# Mutating a nanobody against an Acinetobacter winged helix-turn-helix regulator

The target, a winged helix-turn-helix transcriptional regulator from Acinetobacter: MELSLYKLNLGSYIGSKQGHQAFSEFTDQVDAAKKISVFNISFKDIEQIDACFAIAGIVALCRLYKGEKHFYLSDIQNRDILTNLSCVATVYDLPLLILHDNQNTEWIGKALTPNNAELLTYIYSKPKVTTAIIAKKFELSVPNASIKLKKLYDQGYLVATKQDAVSGGHEYIYQPILSFSAAIA

The starting nanobody: QVQLVESGGGSVQPGGSLRLSCVVSGYVSSINVVGWFRQVPGKGLEWVSGIELEDGDTYYADSVKGRFTISQDNAKNTVYLQMNSLKPEDTAMYYCAAVSLNLSERTRRSYWGKGTQVTVSS

In silico complex, binder last:
């Protein structure tokens, strides 16, 4: 579902007051969309932002819905916007997924460790994984795989869905924020 | 640089079969997933099928499950879509797409072919 900055009739977003305005508008839209878990924040026709806007609007939104809703950013055509978002993403330890016009994506924020990069590369090549799939693939105990997956989820790299297991407990299904099919659709 | 070339499209009667090929060239060792998509004029792009190249896992849209089979030949860097029991509603431009994941550099890139036309008419 698209959350559009340009439809708020502002071409530039400067300062925390405008950040709170965008935050309030977007939370209303997200809360109204109860069945949607992944949202697109569109920067179409936005000429500039600053760090104060990014913190009060974008970071605040992502943190409010941590573990429930996920966001990716698109239509960023001004490199200064991307630079400000990258700085904020790094400082706040909030990885942000950027969708480019050519359907390519990139993550901004802190660098991944080699082990986490390998694990995420495998997960992002699948529509979904379970803890058991990861434990088997990487020769880990189930508890160790669960801890690694939870950490990546908590950092914002994965969508998680809880399902009831046949044994009477529950299990988690982990998915990319943008799957192969979703990134293209 | 990765390039994809589709072939094998054409015209066929309902109930017929076609096999599409997608030849992947360039840095093919970087490709993690290959998929087929289709577009009917005036409609959006629809995902059809995909294959994860490391484990060989295959995935299908409900509309083609049981009729279409995706496969790979690593020696030829080629992915195939075998289309059986074709229906008029399968008429579309078919695109091959490849996904390269480099999460050490935190990037995901998609590469697209130019498409091959499939027409199913009585």
């Amino acid at each position: 579902m698209e959350l559009s900055l340009y439809k708020l009739n502002l071409g530039s977003y400067i300062g925390s007051k405008q950040g709170h305005q965008a935050f309030s508008e977007f939370t209303d839209q997200v809360d109204a969309a109860k069945k949607i878990s992944v949202f697109n924040i569109s920067f179409k026709d936005i000429e500039q932002i600053d760090a104060c806007f990014a913190i009060a609007g974008i970071v605040a939104l992502c943190r409010l819905y941590k573990g429930e809703k996920h966001f990716y950013l698109s239509d960023i055509q001004n490199r200064d916007i991307l630079t400000n978002l990258s700085c904020v993403a790094t400082v706040y330890d909030l990885p942000l997924l950027i969708l480019h016009d050519n359907q390519n994506t990139e993550w901004i924020g802190k660098a991944l460790t080699p082990n986490n990069a390998e694990l995420l590369t495998y997960i992002y090549s699948k529509p979904k994984v379970t803890t058991a799939i990861i434990a088997k693939k990487f020769e880990l105990s189930v508890p160790n795989a669960s801890i690694k997956l939870k950490k990546l989820y908590d950092q914002g790299y994965l969508v998680a869905t809880k399902q009831d297991a046949v044994s009477g407990g529950h299990e988690y299904i982990y998915q990319p924020i943008l799957s192969f099919s979703a990134a293209i659709a | 640089q990765v390039q994809l070339v589709e072939s094998g499209g054409g015209s066929v009667q309902p109930g017929g079969s076609l096999r599409l090929s997608c030849v992947v060239s360039g840095y093919v060792s970087s490709i993690n997933v290959v998929g087929w998509f289709r577009q009917v004029p005036g409609k959006g792009l629809e995902w059809v099928s995909g294959i994860e190249l490391e484990d060989g896992d295959t995935y299908y849209a409900d509309s083609v499950k049981g009729r279409f089979t995706i496969s790979q030949d690593n020696a030829k860097n080629t992915v195939y879509l075998q289309m059986n029991s074709l229906k008029p509603e399968d008429t579309a431009m078919y695109y091959c797409a490849a996904v390269s994941l480099n999460l050490s550099e935190r990037t995901r890139r998609s590469y697209w072919g130019k498409g091959t036309q499939v027409t199913v008419s009585s």

The binder's CDR2 sets acidic side chains against target Lys126 and Lys137. CDR3 lies along the target helix from Ala117 to Ser125 and pairs its backbone with the strand carrying Thr105 and Trp107, while the framework covers target Phe180, Ser181 and Ile184. Numbering is sequential along each chain and follows no antibody scheme.

All structures and outcomes here are computed, not measured. Each variant is built on the working design, the best so far, which only an improvement replaces.

## S104D

Relative to the starting design, S104D is predicted to bind worse. Ser104 in CDR3 only grazes target Ala117, and the aspartate variant cannot be placed reliably, so the contacts offer no explanation.

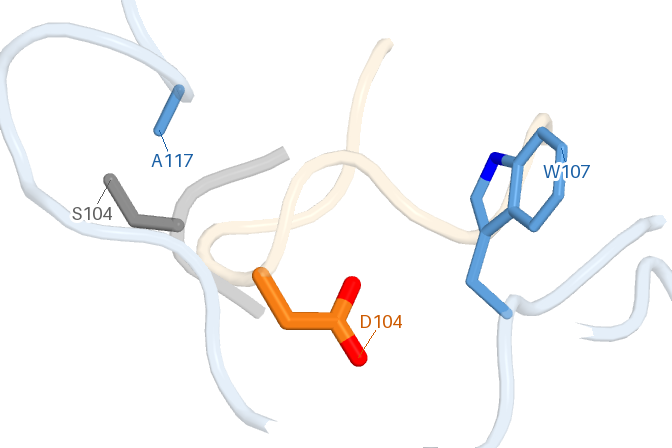
S104D laid onto the earlier design's pose, with the old side chain gray, the new one orange, and target Trp107 and Ala117 blue. Each close-up shows one of several predicted models, with close polar atoms joined by dashes; the text counts only contacts that most of the models share.

## D55V

In models of the complex, the D55V variant binds less favorably than the working design. Asp55 in CDR2 hydrogen-bonds to target Tyr122 and forms salt bridges with Lys126 and Lys137. The variant's pose is uncertain, but a valine side chain can do neither, which plausibly explains the loss.

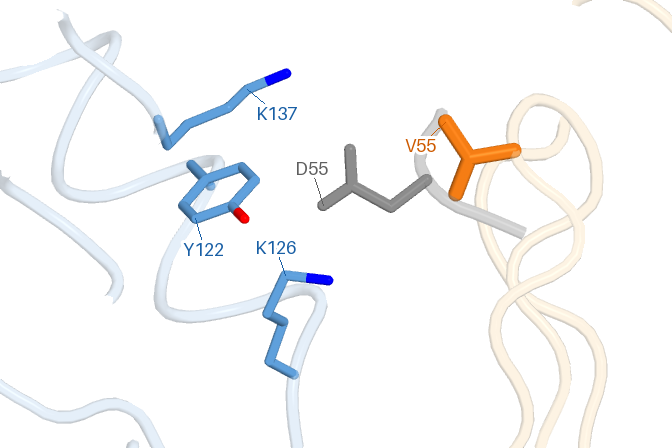
D55V beside target Tyr122, Lys126 and Lys137.

## S104P

I'd call S104P a loser for predicted binding. The binder's serine has only its light touch on target Ala117 to give up. Proline may restrict the loop unhelpfully, though there is no dependable pose to check.

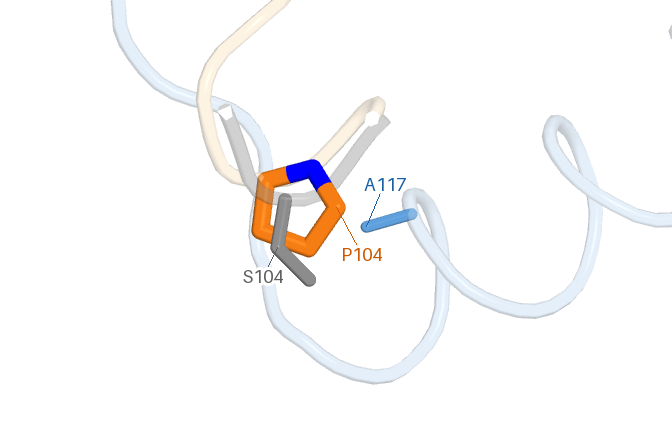
S104P beside target Ala117.

## S104Y and S110V

Should the binder carry both S104Y and S110V, its affinity is expected to rise, and this becomes the working design. In CDR3, Tyr104 rests against target Pro114 and Ala117, where serine hardly reached. Val110 keeps the backbone hydrogen bond to target Asn104 and adds packing against Gln103.

Elsewhere, binder Arg108 gains packing with target Thr105, and binder Leu101 loses it with target Thr121. More buried surface is a likely reason for the gain, but neither mutation can be credited alone.

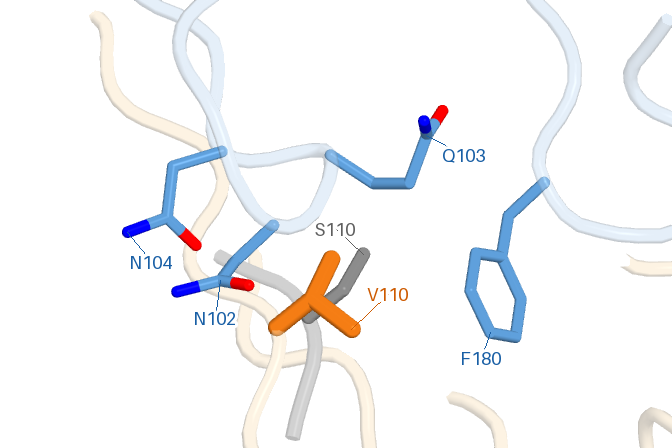
S110V with target Asn102, Gln103, Asn104 and Phe180.

## E105R

Relative to the working design, E105R is predicted to bind about the same, and it is not kept. Neither glutamate nor arginine at this CDR3 position makes a lasting contact with the target, which fits the indifference to charge reversal.

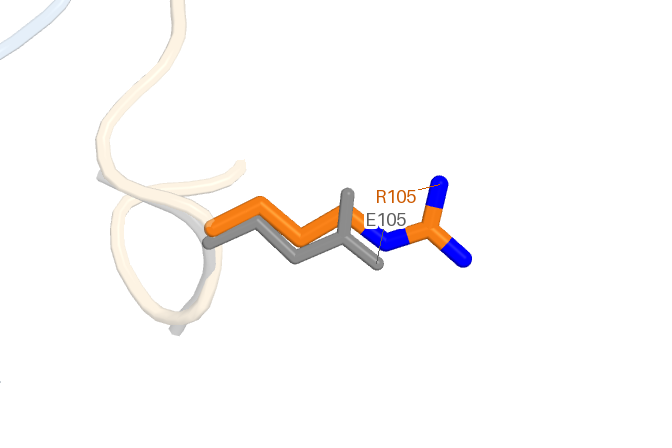
E105R, with no target residue near enough to draw.

## D55L

The modelled D55L variant binds far less favorably than the working design. Binder Asp55 here holds target Tyr122 by a hydrogen bond and Lys126 by a salt bridge, while leucine yields no trustworthy pose. Leucine roughly matches aspartate in shape, so I suspect the carboxylate is what matters.

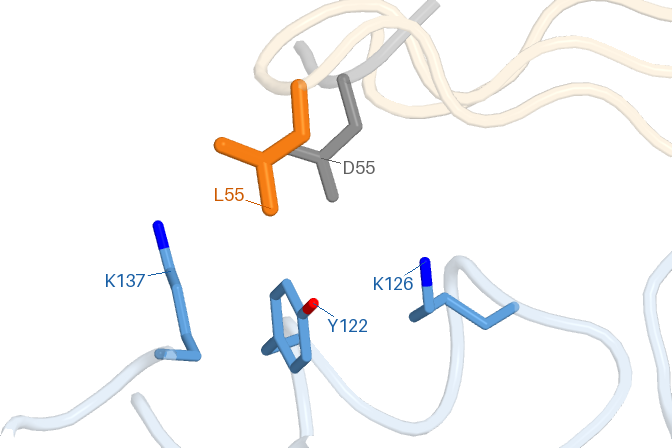
D55L with target Tyr122, Lys126 and Lys137.

## V33H

On the prediction, I'd count V33H a loser for binding. Val33 in CDR1 sits against target Ser125 and Phe180. Histidine keeps both contacts and adds a hydrogen bond to the Ser125 backbone, but binder Glu52 loses its packing against that serine. The larger, polar ring may cost more to accommodate than the bond repays.

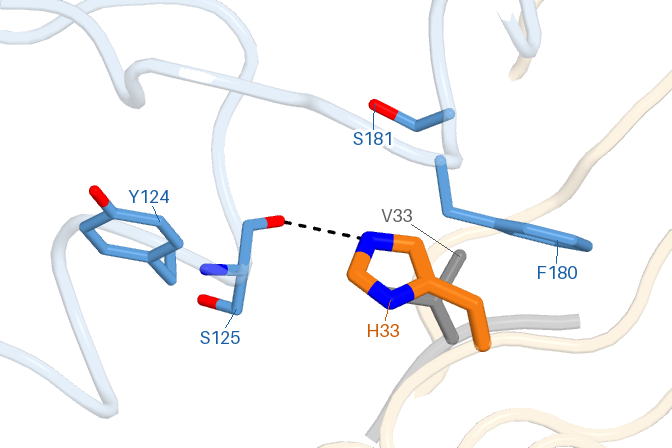
V33H among target Tyr124, Ser125, Phe180 and Ser181.

## E52S

Should the binder carry E52S, its predicted affinity rises, and the mutation joins the working design. Glu52 in CDR2 lies against target Ser125 and Lys126 and forms a salt bridge with the lysine. Serine only brushes them, and binder Asp55 also loses its hydrogen bond to target Tyr122.

These losses don't explain an improvement. Perhaps partly burying a carboxylate near the other CDR2 acids costs more than its salt bridge returns.

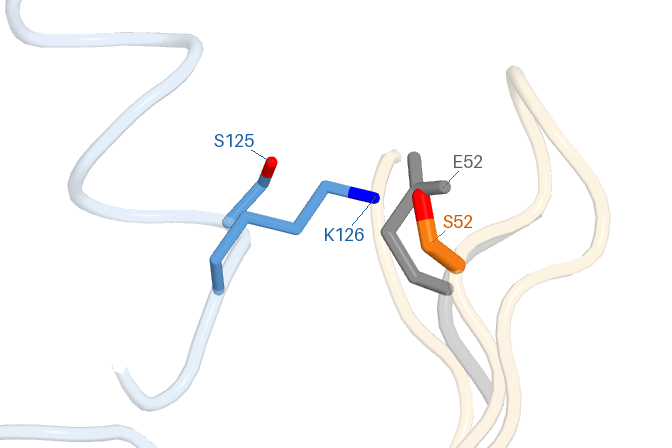
E52S beside target Ser125 and Lys126.

## Y59M

As a result of Y59M, a great deal of computed affinity is lost. Tyr59 in CDR2 hydrogen-bonds to target Lys126 and leans on Pro127 and Phe180, whereas methionine retains only Pro127. In the framework, Phe37 gains contact with target Phe180, and Trp112 loses its bond to the target Asn102 backbone. A flexible thioether seems a poor substitute for a flat ring with a hydroxyl.

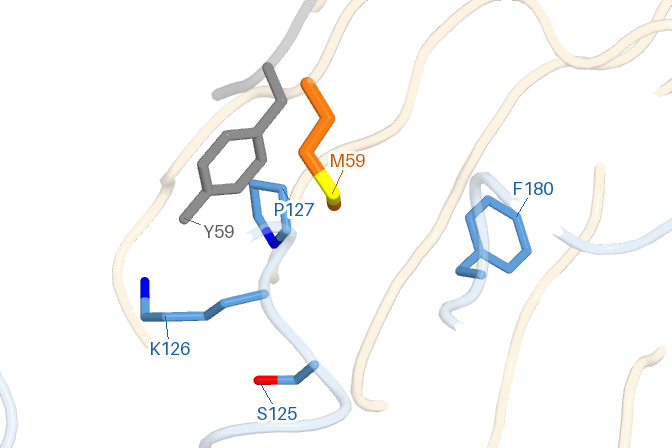
Y59M with target Ser125, Lys126, Pro127 and Phe180.

## L101Y

Compared with the working design, L101Y is predicted to bind worse. Both side chains at this CDR3 position pack against target Tyr124 and Ser125, and tyrosine adds a hydrogen bond to the Tyr124 backbone. Binder Asn32 now reaches Ser125, but binder Leu103 comes away from Tyr124, suggesting that the ring disturbs its neighbor's fit.

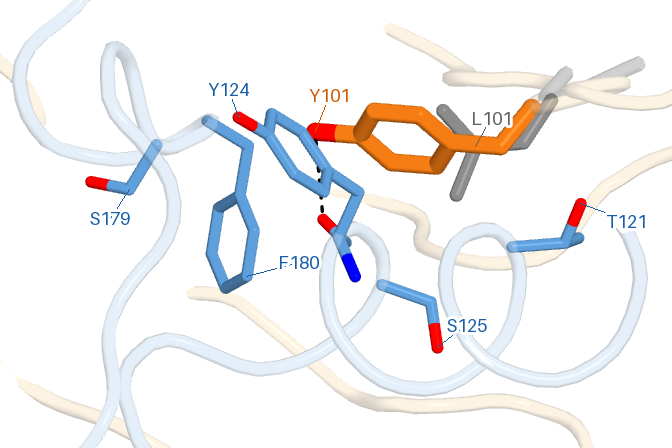
L101Y among target Thr121, Tyr124, Ser125 and Phe180.

## D55F and D57I

In the modelled complex, the variant with D55F and D57I binds far less favorably than the working design. Both CDR2 aspartates form salt bridges with target Lys126. In their place, Phe55 merely skims target Tyr122 and Ile57 finds no steady partner.

Binder Arg106 and Trp112 also lose contacts with target Ala111 and Asn102 respectively, though binder Phe37 gains one with Phe180. Lost charge pairing is the likely cause, but the two mutations' shares cannot be separated.

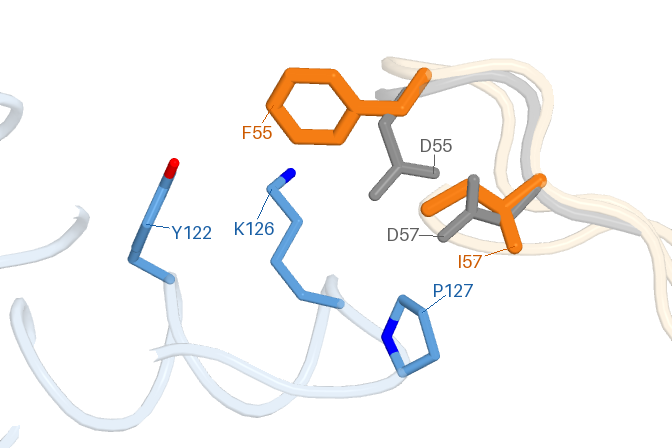
D55F and D57I near target Tyr122, Lys126 and Pro127, with the old binder laid onto the new pose.

## R109G

I'd call R109G a heavy loser for predicted binding. Arg109 in CDR3 lies against target Asn104, and the glycine variant has no well-defined placement. Glycine removes the side chain and may also loosen the stretch that pairs with the target strand.

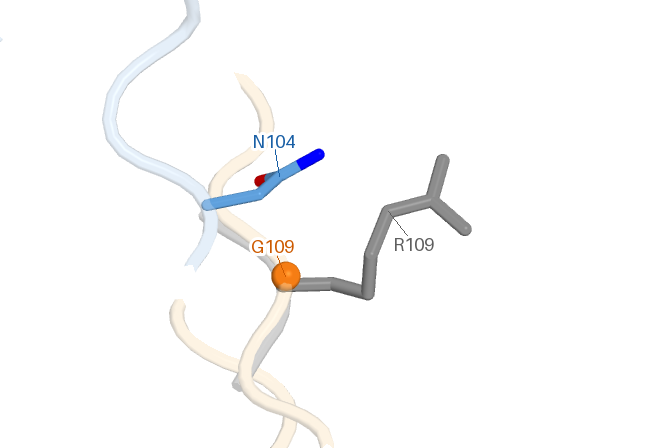
R109G beside target Asn104.

## S52D

Should the binder carry S52D, its affinity is expected to fall. Where serine scarcely meets target Ser125 and Lys126, aspartate makes a hydrogen bond to the first and a salt bridge to the second. Binder Phe37, Ala97 and Val99 all gain packing against target Phe180 too. Despite their extra contacts, both acids trail serine here, which supports a penalty for burying negative charge.

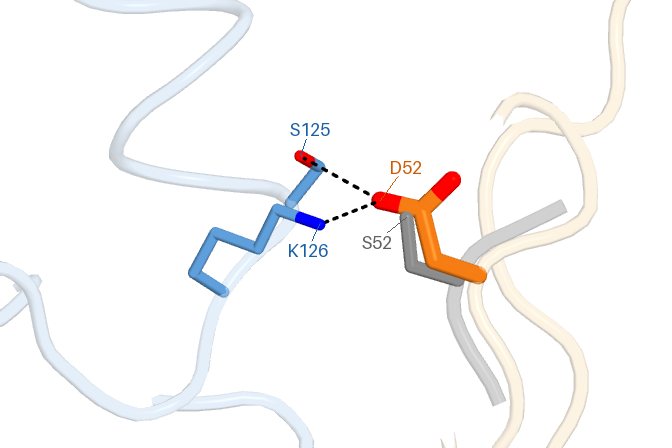
S52D with target Ser125 and Lys126.

## V110N

With V110N, predicted affinity is lost. The backbone hydrogen bond to target Asn104 survives, but asparagine trades valine's packing against target Gln103 for a bond to that residue's backbone. Binder Arg106 also loses touch with target Ala111. Valine's nonpolar surface and preference for an extended backbone may suit this strand better.

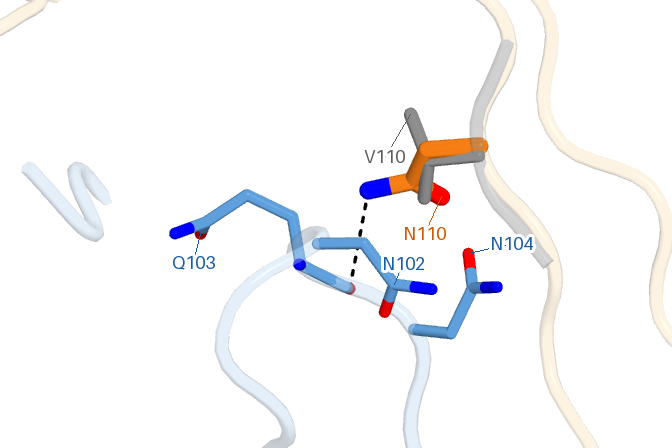
V110N alongside target Asn102, Gln103 and Asn104.

## R106G

Relative to the working design, R106G is predicted to bind better, and it is carried forward. Arg106 in CDR3 pairs backbones with target Trp107, packs against Trp107 and Ala111, and hydrogen-bonds to the target backbone at Gly109 and Lys110. Glycine keeps only the backbone pairing, while binder Val99 gains contact with target Phe180.

The contacts alone hardly account for this. Glycine may let the loop settle with less strain.

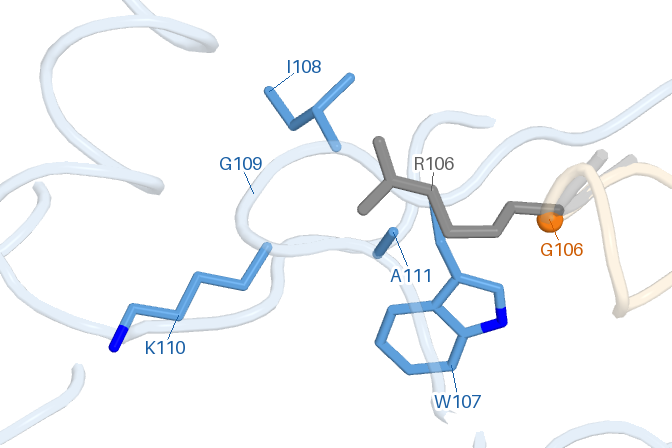
R106G with target Trp107, Ile108, Gly109, Lys110 and Ala111.

## E54Y

As modelled, the E54Y variant binds less favorably than the working design. Glu54 in CDR2 forms a salt bridge with target Lys137, whereas tyrosine makes no persistent contact, apparently giving up a charge pair for nothing.

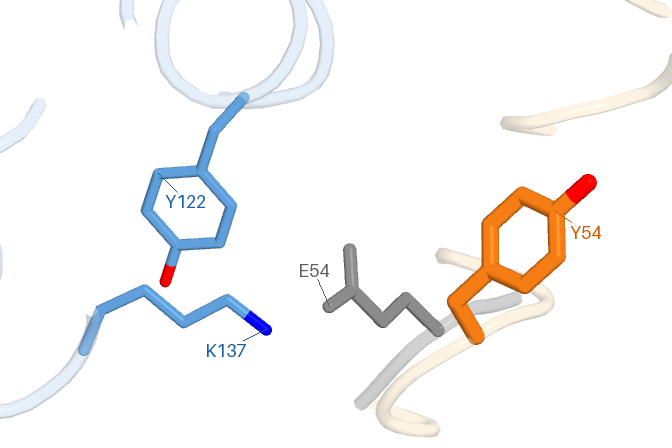
E54Y near target Tyr122 and Lys137.

## The design with E52S, S104Y, R106G and S110V

The best design overall, predicted with a confident interface to bind far better than the start, is: QVQLVESGGGSVQPGGSLRLSCVVSGYVSSINVVGWFRQVPGKGLEWVSGISLEDGDTYYADSVKGRFTISQDNAKNTVYLQMNSLKPEDTAMYYCAAVSLNLYEGTRRVYWGKGTQVTVSS

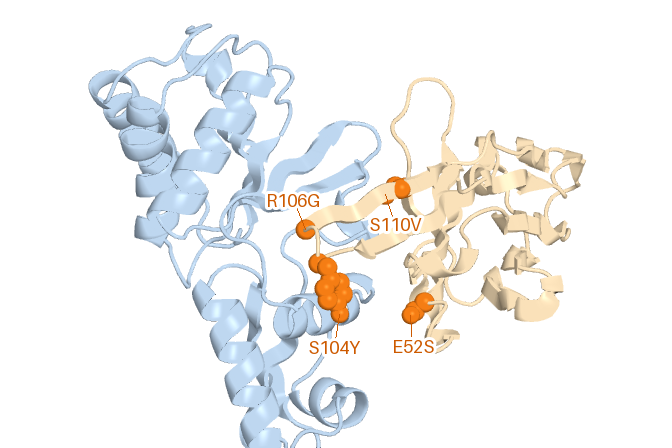
The whole final complex, target pale blue and binder pale orange, with the side chains changed by E52S, S104Y, R106G and S110V as orange spheres.

## What this target wants

In CDR2, the predictions favor acids at 54 and 55, and probably 57, facing target Lys137 and Lys126. They also favor tyrosine at 59 over target Pro127 and a small, neutral serine at 52.

Along the target helix and around Phe180, they favor modest nonpolar side chains such as binder Val33 and Leu101. Binder Phe37, Trp47, Val99, Leu103 and Trp112 supply further packing, though none is varied here. Binder Tyr104 and Val110 are favored as a pair. Against the target strand, the best CDR3 keeps its backbone hydrogen bonds, with glycine at 106 and arginine at 109.

The predictions argue against hydrophobic replacements for the acids at binder positions 54 and 55, a carboxylate at 52, methionine at 59, larger rings at 33 or 101, aspartate or proline at 104, glycine at 109 and asparagine at 110. An added hydrogen bond is not reason enough for a mutation, since the variants that gain one at 33, 52, 101 and 110 are all predicted to bind worse.